Nanobody replacements against S-adenosylmethionine decarboxylase proenzyme

Target, S-adenosylmethionine decarboxylase proenzyme from Bacillota: MRALGRHVLAEVYGCSFEILNDIKKVEEIMVKAALEAGAEIREVCFHKFSPQGVSGVVVISESHLAIHTWPELGYAAVDVFTCGERVNPWDACRYLTEKFKAADVHATEIERGVIEPPQAAAVNL

Starting nanobody, numbered sequentially along the chain: QVQLVESGGGLVQAEGSLRLSCLVSGDISNIFFMGWYRQAPGKQREFVARIGVEGSTVYADSVRGRFTISKDNSKKTLYLQMGSLQPEDTAVYYCRLQGRGTYWGQGTQVTVSS

Predicted complex (target, then binder):
């Protein structure tokens, strides 16, 4: 039995204040990370906080990517959630880690939607 | 299974040099982050240096210009060339890989005497 989705949670450390506080740059990196993973973009929504910080979501055909930055700490929390087999969430994670120029990264994958299929045998007969 | 074994630590005088090695065994096809960390007595473990799969490098400010991280993909080995060593560089040095899994070595002791 295979899970419905793969959810990579990444802790991204040691990034510059300038990169993490630049809403245009953060959006560009996240959108390109999705594209590098083979995703199809549906919607993009990013917000700049005062005095600093960016939060955003890239909606893809197979779910989404999300980010929130703490430029004052050089830290970003990143989610890459994908369904199906076409999009590899680790390719997105690799791309964004390199483009944010992270000094350190800790990432883990969680399976989502571990669900037993309905009992189909009675229906088919 | 991925396993990491550090070597090359030891006792060295201040201003001396050491080269640490981290031999990697197992399947590393999903690894994108390779780095060195250290933990001095009574302190938290801290970042030293990392190298990406494409070869980009990042160094902690305290070691920039003195340490060089490198890798040899054919030998599955990560290196840390340490120069101009000072007593405050005394620590257990760990290699770490990140990919779909997180992997740590057992550590190798580096002791820098005055």
């Amino acid at each position: 039995m295979r899970a419905l989705g793969r959810h990579v949670l990444a802790e991204v450390y040691g990034c510059s204040f300038e990169i993490l506080n630049d809403i245009k740059k953060v959006e560009e990196i996240m959108v390109k990370a999705a594209l590098e993973a083979g995703a199809e973009i549906r919607e993009v929504c990013f917000h700049k906080f005062s005095p600093q910080g960016v939060s955003g979501v890239v909606v893809i055909s197979e779910s989404h990517l999300a980010i929130h930055t703490w430029p004052e700490l050089g830290y970003a929390a990143v989610d890459v959630f994908t369904c199906g087999e076409r999009v590899n969430p680790w390719d997105a994670c690799r791309y964004l880690t390199e483009k944010f120029k992270a000094a350190d990264v800790h990432a883990t994958e969680i399976e989502r939607g571990v669900i037993e299929p309905p009992q189909a045998a009675a229906v088919n007969l | 299974q991925v396993q990491l074994v550090e070597s090359g630590g030891g006792l060295v005088q201040a201003e001396g040099s050491l080269r640490l090695s981290c031999l990697v065994s197992g399947d590393i096809s999903n690894i994108f982050f390779m780095g060195w960390y250290r933990q001095a007595p009574g302190k938290q473990r801290e970042f030293v240096a990392r190298i990406g799969v494409e070869g980009s490098t990042v160094y902690a400010d305290s070691v920039r210009g003195r340490f060089t991280i490198s890798k040899d993909n054919s030998k599955k080995t990560l290196y840390l060339q340490m120069g101009s060593l000072q007593p405050e560089d005394t620590a257990v040095y760990y290699c770490r890989l990140q990919g779909r899994g997180t992997y740590w070595g057992q550590g190798t002791q580096v002791t820098v005497s005055s």

All structures and outcomes here come from computational predictions of the binding interface, not from measurements.

1. The first variant combined R50->K, S56->K and R100->N, and it ranked far worse than the starting design, which remained the baseline. In CDR2, R50 had hydrogen-bonded to the backbone of target A102 and rested against A103, while binder S56 had hydrogen-bonded to target E98. In CDR3, R100 had lain against target W90 and formed a salt bridge with E109, close to the target's positive R6. The variant could not be placed reliably on the target, and no single replacement could be blamed.

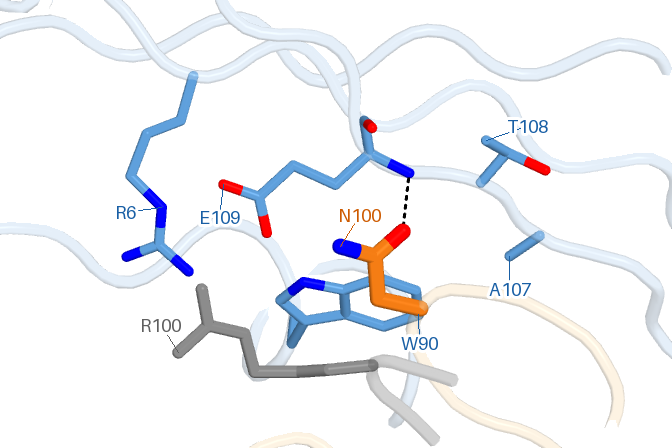
R100->N beside target R6, W90 and E109, with the old side chain gray, the new one orange and target residues blue. Each close-up shows one of several predicted models, with close polar atoms joined by dashes; the discussion ignores those that don't recur across predictions.

2. V58->K, in CDR2, gave a better predicted binder and became the baseline. Valine had simply sat against target A103. Lysine kept that contact and added hydrogen bonds to the backbone of target G14 and K101, probably because its long chain could carry an amine out to carbonyls in those loops. Binder F33 also gained contact with target T97, E98 and A102.

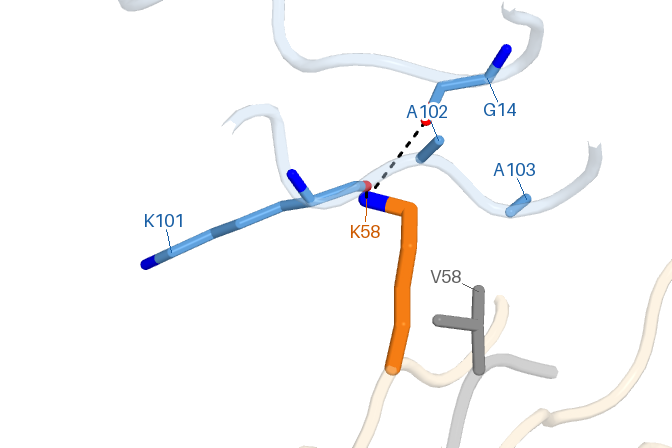
V58->K with target G14, K101, A102 and A103.

3. With E54->D, predicted affinity fell, so the glutamate stayed. This CDR2 residue had only grazed target E98, whereas aspartate pressed against it and brought the negative charges close together. Binder S56 lost its hydrogen bond to target E98, and binder Q98 lost contact with target D104. Repulsion without any compensating gain was a plausible cause.

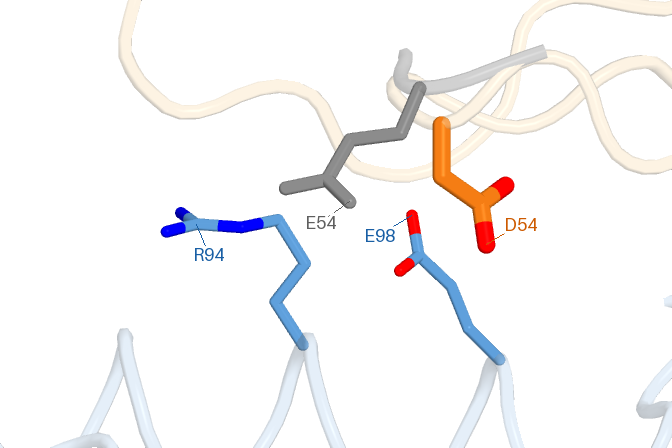
E54->D near target R94 and E98.

4. F32->L, in CDR1, was predicted to destabilize the complex severely and was not kept. The phenylalanine had nestled against W90, C93 and R94 on a target helix and V105 on a target strand. Leucine is also hydrophobic, but its smaller surface may have been insufficient with the surrounding binder residues as they then stood. No dependable binding arrangement emerged against which to check that idea.

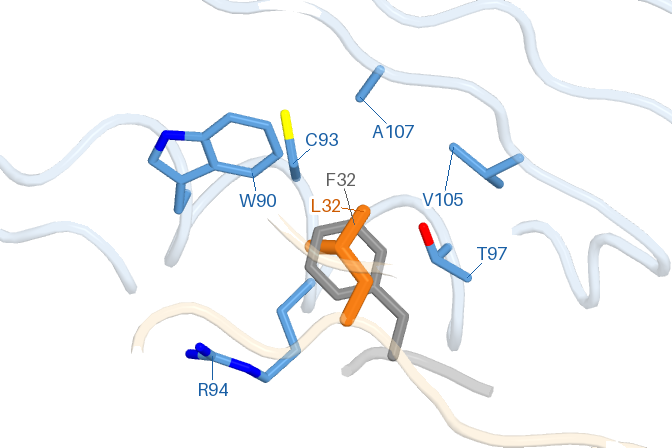
F32->L among target W90, C93, R94 and V105.

5. After G99->A in CDR3, the design ranked far worse, and the baseline held. Glycine had made only glancing contact with target W90 and A107, and the alanine variant had no convincing placement. Such faint contacts did not explain the loss, although the loop may have needed a backbone shape that glycine adopts more easily.

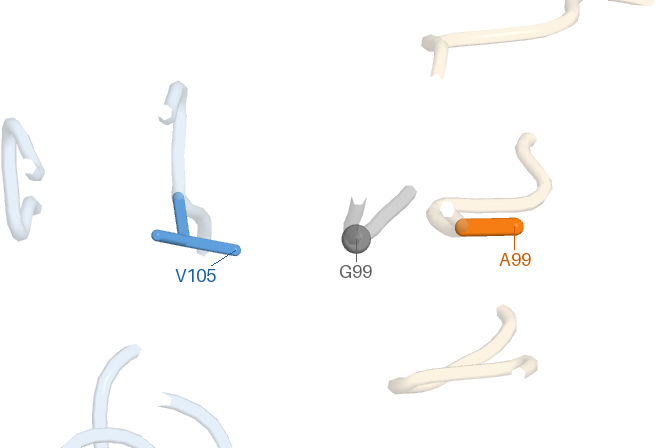
G99->A near target V105, with the variant laid onto the earlier design's pose.

6. Making F33->L, V53->P and K58->H together produced a much poorer predicted binder, which was set aside. Binder F33 had covered target T97, E98 and the stretch from A102 to V105, binder K58 had bonded to the target's loop backbone, and binder V53 had lacked a steady partner. Histidine has less reach than lysine, and proline restricts a loop's shape. Either might have mattered, but the variant's position on the target was too uncertain to tell.

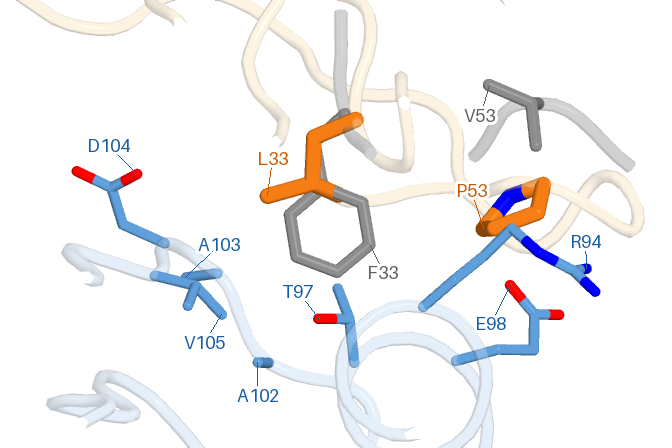
F33->L and V53->P with target R94, T97, E98 and A102 through V105.

7. The modelled interface improved with N30->D in CDR1 and G55->E in CDR2, and both entered the baseline. Binder position 30 had no persistent target contact before or after, and the new E55 merely brushed target E98. The contacts therefore did not account for the gain, and neither replacement could be credited separately.

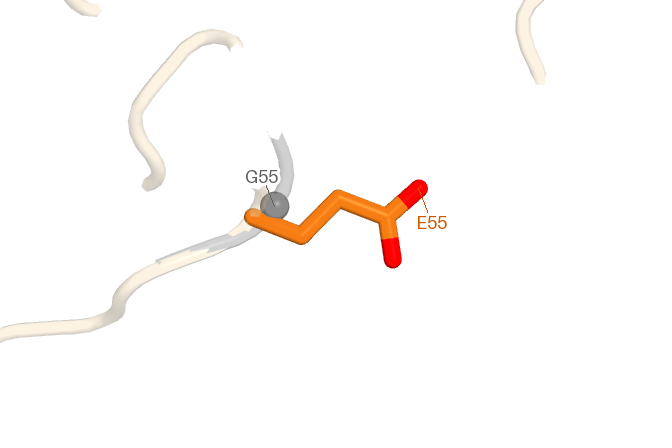
G55->E, with no target residue close enough to be drawn.

8. Replacing a CDR2 glycine, G52->F, sent predicted affinity sharply down, and the change was dropped. Glycine had scarcely reached target E98, and the variant yielded no trustworthy complex. A rigid aromatic ring may have been hard to accommodate beside the target helix, particularly with binder F33 already occupying that area.

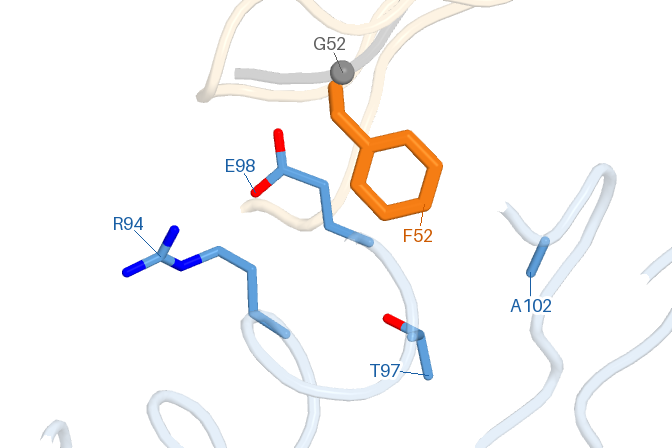
G52->F beside target R94, T97, E98 and A102.

9. R50->K, this time alone, ranked far worse, so arginine was retained. Arginine had hydrogen-bonded to the backbone of target A102 while lying against A103, and with lysine the binding geometry became uncertain. Since both residues are positive, the site probably depended on arginine's reach and its flat guanidinium group, which offers more ways to donate hydrogen bonds.

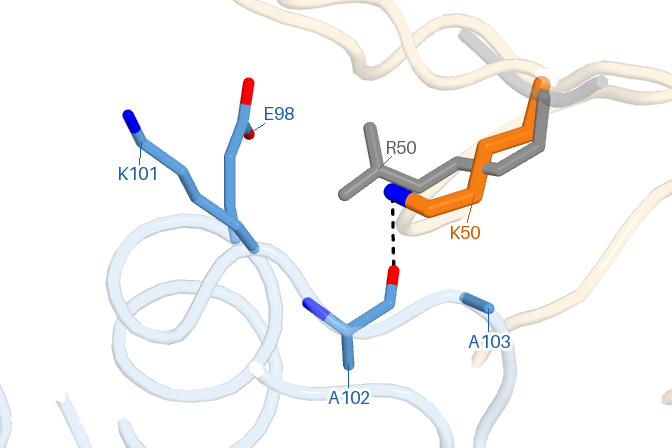
R50->K with target E98, K101, A102 and A103.

10. On its own, F33->L was predicted to stabilize the complex, and it joined the baseline. The ring had spread over target T97, E98 and A102 through V105, whereas leucine settled against just T97 and D104. A smaller hydrophobic side chain may have let the neighboring binder residues seat more comfortably. The result also suggested that this replacement alone had not caused the loss in variant 6.

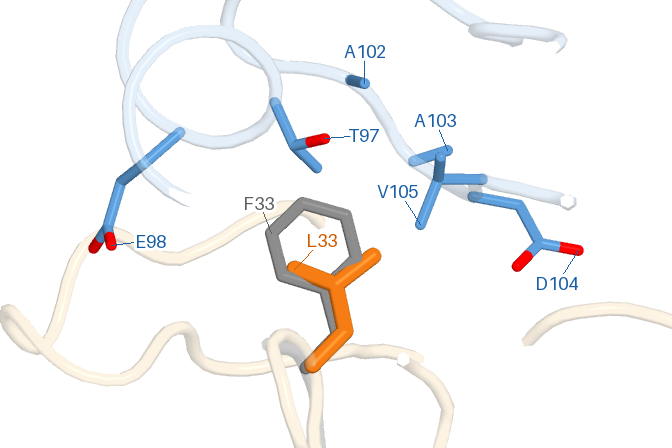
F33->L facing target T97, E98 and A102 through V105.

11. G52->K made a far poorer predicted binder and was discarded. In place of glycine's slight contact with target E98, lysine could in principle have offered a salt bridge, but no reliable complex was obtained. A nearby opposite charge was evidently not enough, perhaps because the amine would have been partly buried without a well-aligned partner.

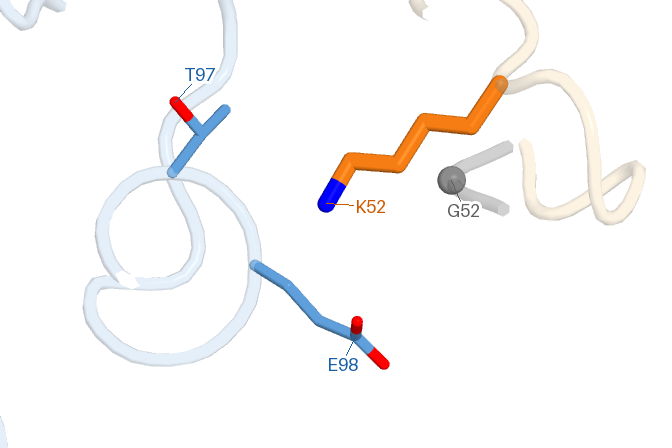
G52->K next to target T97 and E98.

12. With S29->E, E54->D and G99->A, the modelled interface deteriorated badly, leaving the baseline unchanged. By then, binder E54 had a backbone hydrogen bond with target E98 and a salt bridge to target K99. Aspartate kept neither, yet stayed near the negative charge of E98. Binder S56 lost its bonds to target E98, and binder Q98 its bond to the backbone of target V105. New contacts from binder Y37, R50 and R96 apparently did not compensate. Positions 29 and 99 of the binder remained largely uninvolved, although G99->A had already been costly alone.

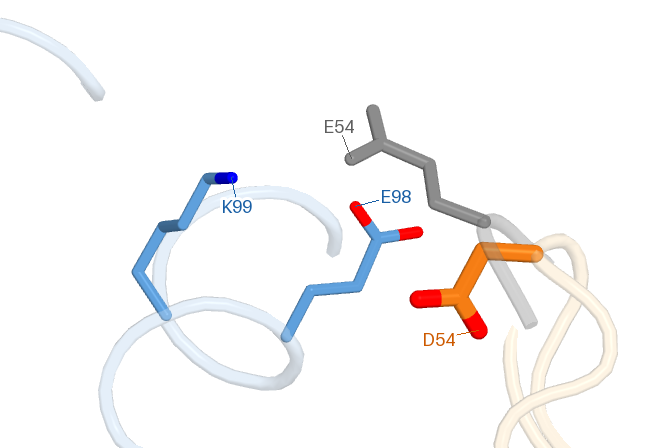
E54->D with target E98 and K99.

13. Tried alone on this baseline, E54->D ranked worse and was again left out. Aspartate still lay against the like-charged target E98, but without the backbone hydrogen bond or the salt bridge to target K99, presumably for lack of reach. Binder S56 also lost its bonds to target E98, and binder F32 drew away from target V105. The milder loss implied that the other replacements in variant 12 had added to the damage.

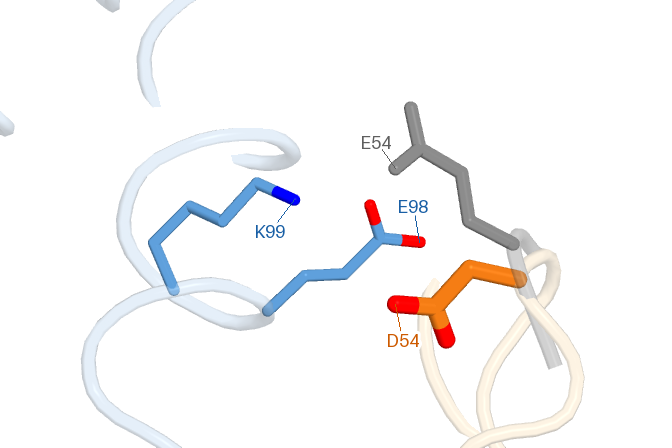
E54->D alongside target E98 and K99.

14. Predicted affinity rose when F32->L, G52->L and E54->D were made together, and all three passed into the baseline. Binder L32 retained the contacts with target W90, C93, R94 and V105, and binder L52 fitted against target T97 and E98, where glycine had offered almost nothing. Binder D54 kept the backbone hydrogen bond with target E98 but not the salt bridge to K99. Nearby, binder L33 shifted from target T97 to V105, binder D30 met target W90 near the like-charged D91, and binder S56 let go of target E98. Both F32->L and E54->D had ranked worse alone, so the new packing at 52 may have changed what its neighbors needed, though no variant isolated G52->L.

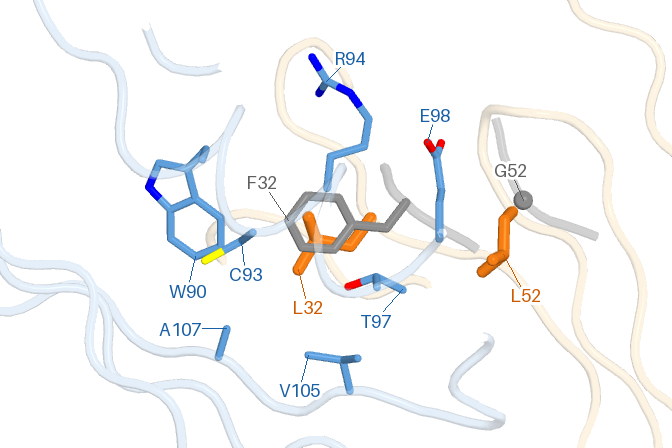
F32->L and G52->L against target W90, C93, R94, T97, E98 and V105.

15. The combination D30->G, L32->N and R100->N was predicted to destabilize the complex greatly and went no further. Binder N32 had no lasting target contact where leucine had spanned W90, C93, R94 and V105, and binder R96 stopped resting against target D104. Hydrogen bonds involving backbone appeared from binder G30, N100 and G101 to target R94, E109 and A107, respectively. Losing the hydrophobic contact at 32 probably outweighed them, but the replacements were not separated.

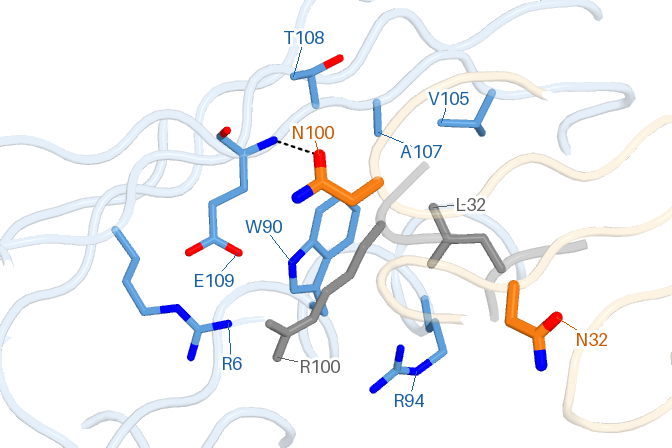
R100->N and L32->N with target R6, W90, R94, V105, A107 and E109.

16. S29->G left predicted affinity essentially level, and serine stayed. Neither residue at this CDR1 position made regular contact with the target, so removing the side chain apparently cost the interface little.

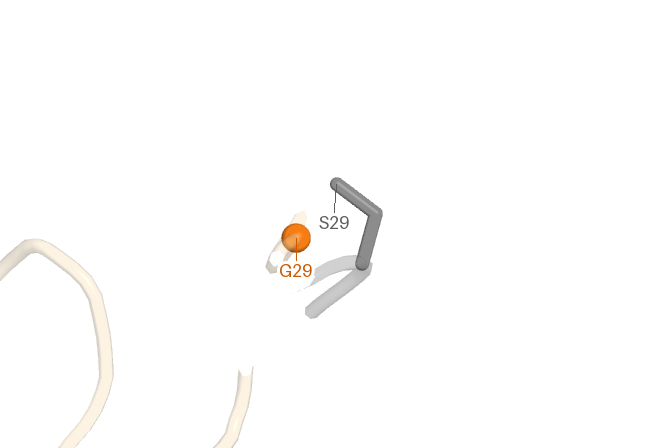
S29->G, with no target residue near enough to show.

17. R100->S ranked about the same as the baseline and was not adopted. Serine still touched target W90 and removed the positive charge beside target R6. In the baseline, arginine no longer had its original salt bridge to target E109, which may explain why so small a residue could stand in for it.

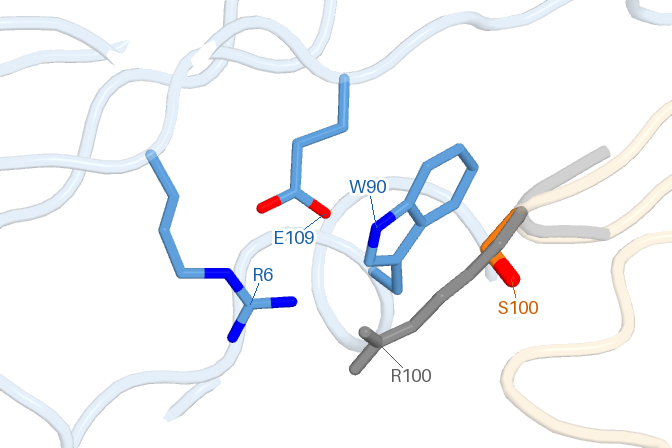
R100->S near target R6, W90 and E109.

18. Pairing D30->L with K58->Y lowered predicted affinity steeply, and neither was carried forward. Binder L30 still met target W90 and binder Y58 still met target A103, but the hydrogen bonds to the backbone of target G14 and K101 disappeared. Binder L32 also came away from target W90 and C93, and framework Y37 lost its hydrogen bond to target D104, while binder R50 gained a salt bridge to D104 and a bond to the A103 backbone. Losing the lysine may have let the nanobody shift, although D30->L could also have contributed.

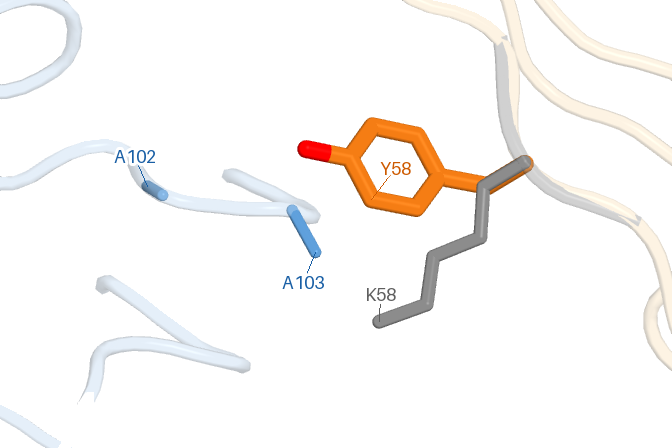
K58->Y beside target A102 and A103, with the old binder laid onto the new pose.

19. With S29->R and R100->T, the modelled interface was neither clearly better nor worse, and the baseline stood. Binder R29, like serine, found no steady partner. Binder T100 maintained contact with target W90 without placing a charge near target R6, much as serine had in variant 17.

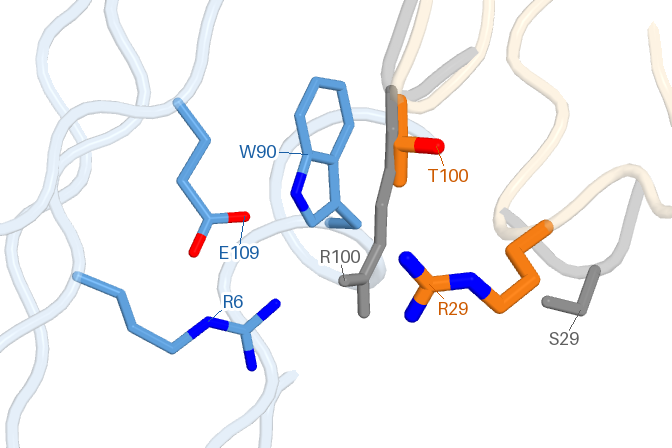
R100->T and S29->R, with target R6, W90 and E109.

The best design overall was variant 14, which ranked far better than the start and had a confidently predicted interface. It carried N30->D, F32->L, F33->L, G52->L, E54->D, G55->E and V58->K.

Final sequence: QVQLVESGGGLVQAEGSLRLSCLVSGDISDILLMGWYRQAPGKQREFVARILVDESTKYADSVRGRFTISKDNSKKTLYLQMGSLQPEDTAVYYCRLQGRGTYWGQGTQVTVSS

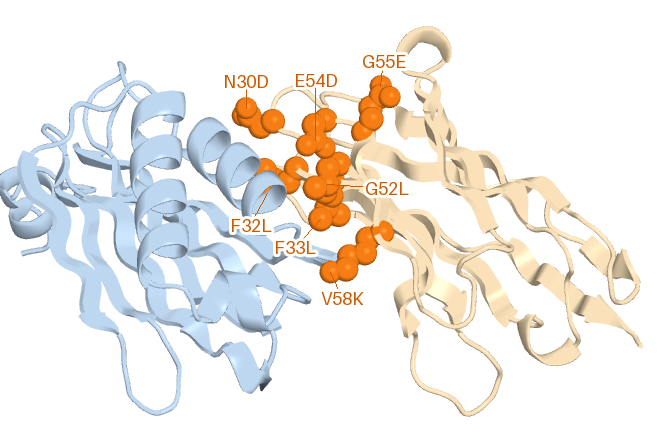
The whole final complex, with the target pale blue, the binder pale orange and side chains that differ from the start as orange spheres.

Against this target, the predictions favored hydrophobic side chains on the helix spanning W90 to E98 and on the adjoining strand around V105. Leucines at binder positions 32, 33 and 52 served best as a set. Leucine at 33 helped alone, whereas leucine at 32 and aspartate at 54 were favored only in combination with each other and leucine at 52.

The preferred polar contacts came largely from long, positive side chains reaching the target's backbone: binder R50 to target A102, and binder K58 to target G14 and K101. The final model also had binder Y37 and R96 holding target D104, binder F47 against target A103, and binder Q98 along target V105 to A107, although none of those binder positions was varied. Binder position 29 tolerated glycine or arginine, and position 100 tolerated serine or threonine.

The predictions argued against lysine at binder position 50, phenylalanine or lysine at 52, and alanine at 99. With less certainty, because these came only alongside other replacements, they also disfavored asparagine at 32, proline at 53, and histidine or tyrosine at 58.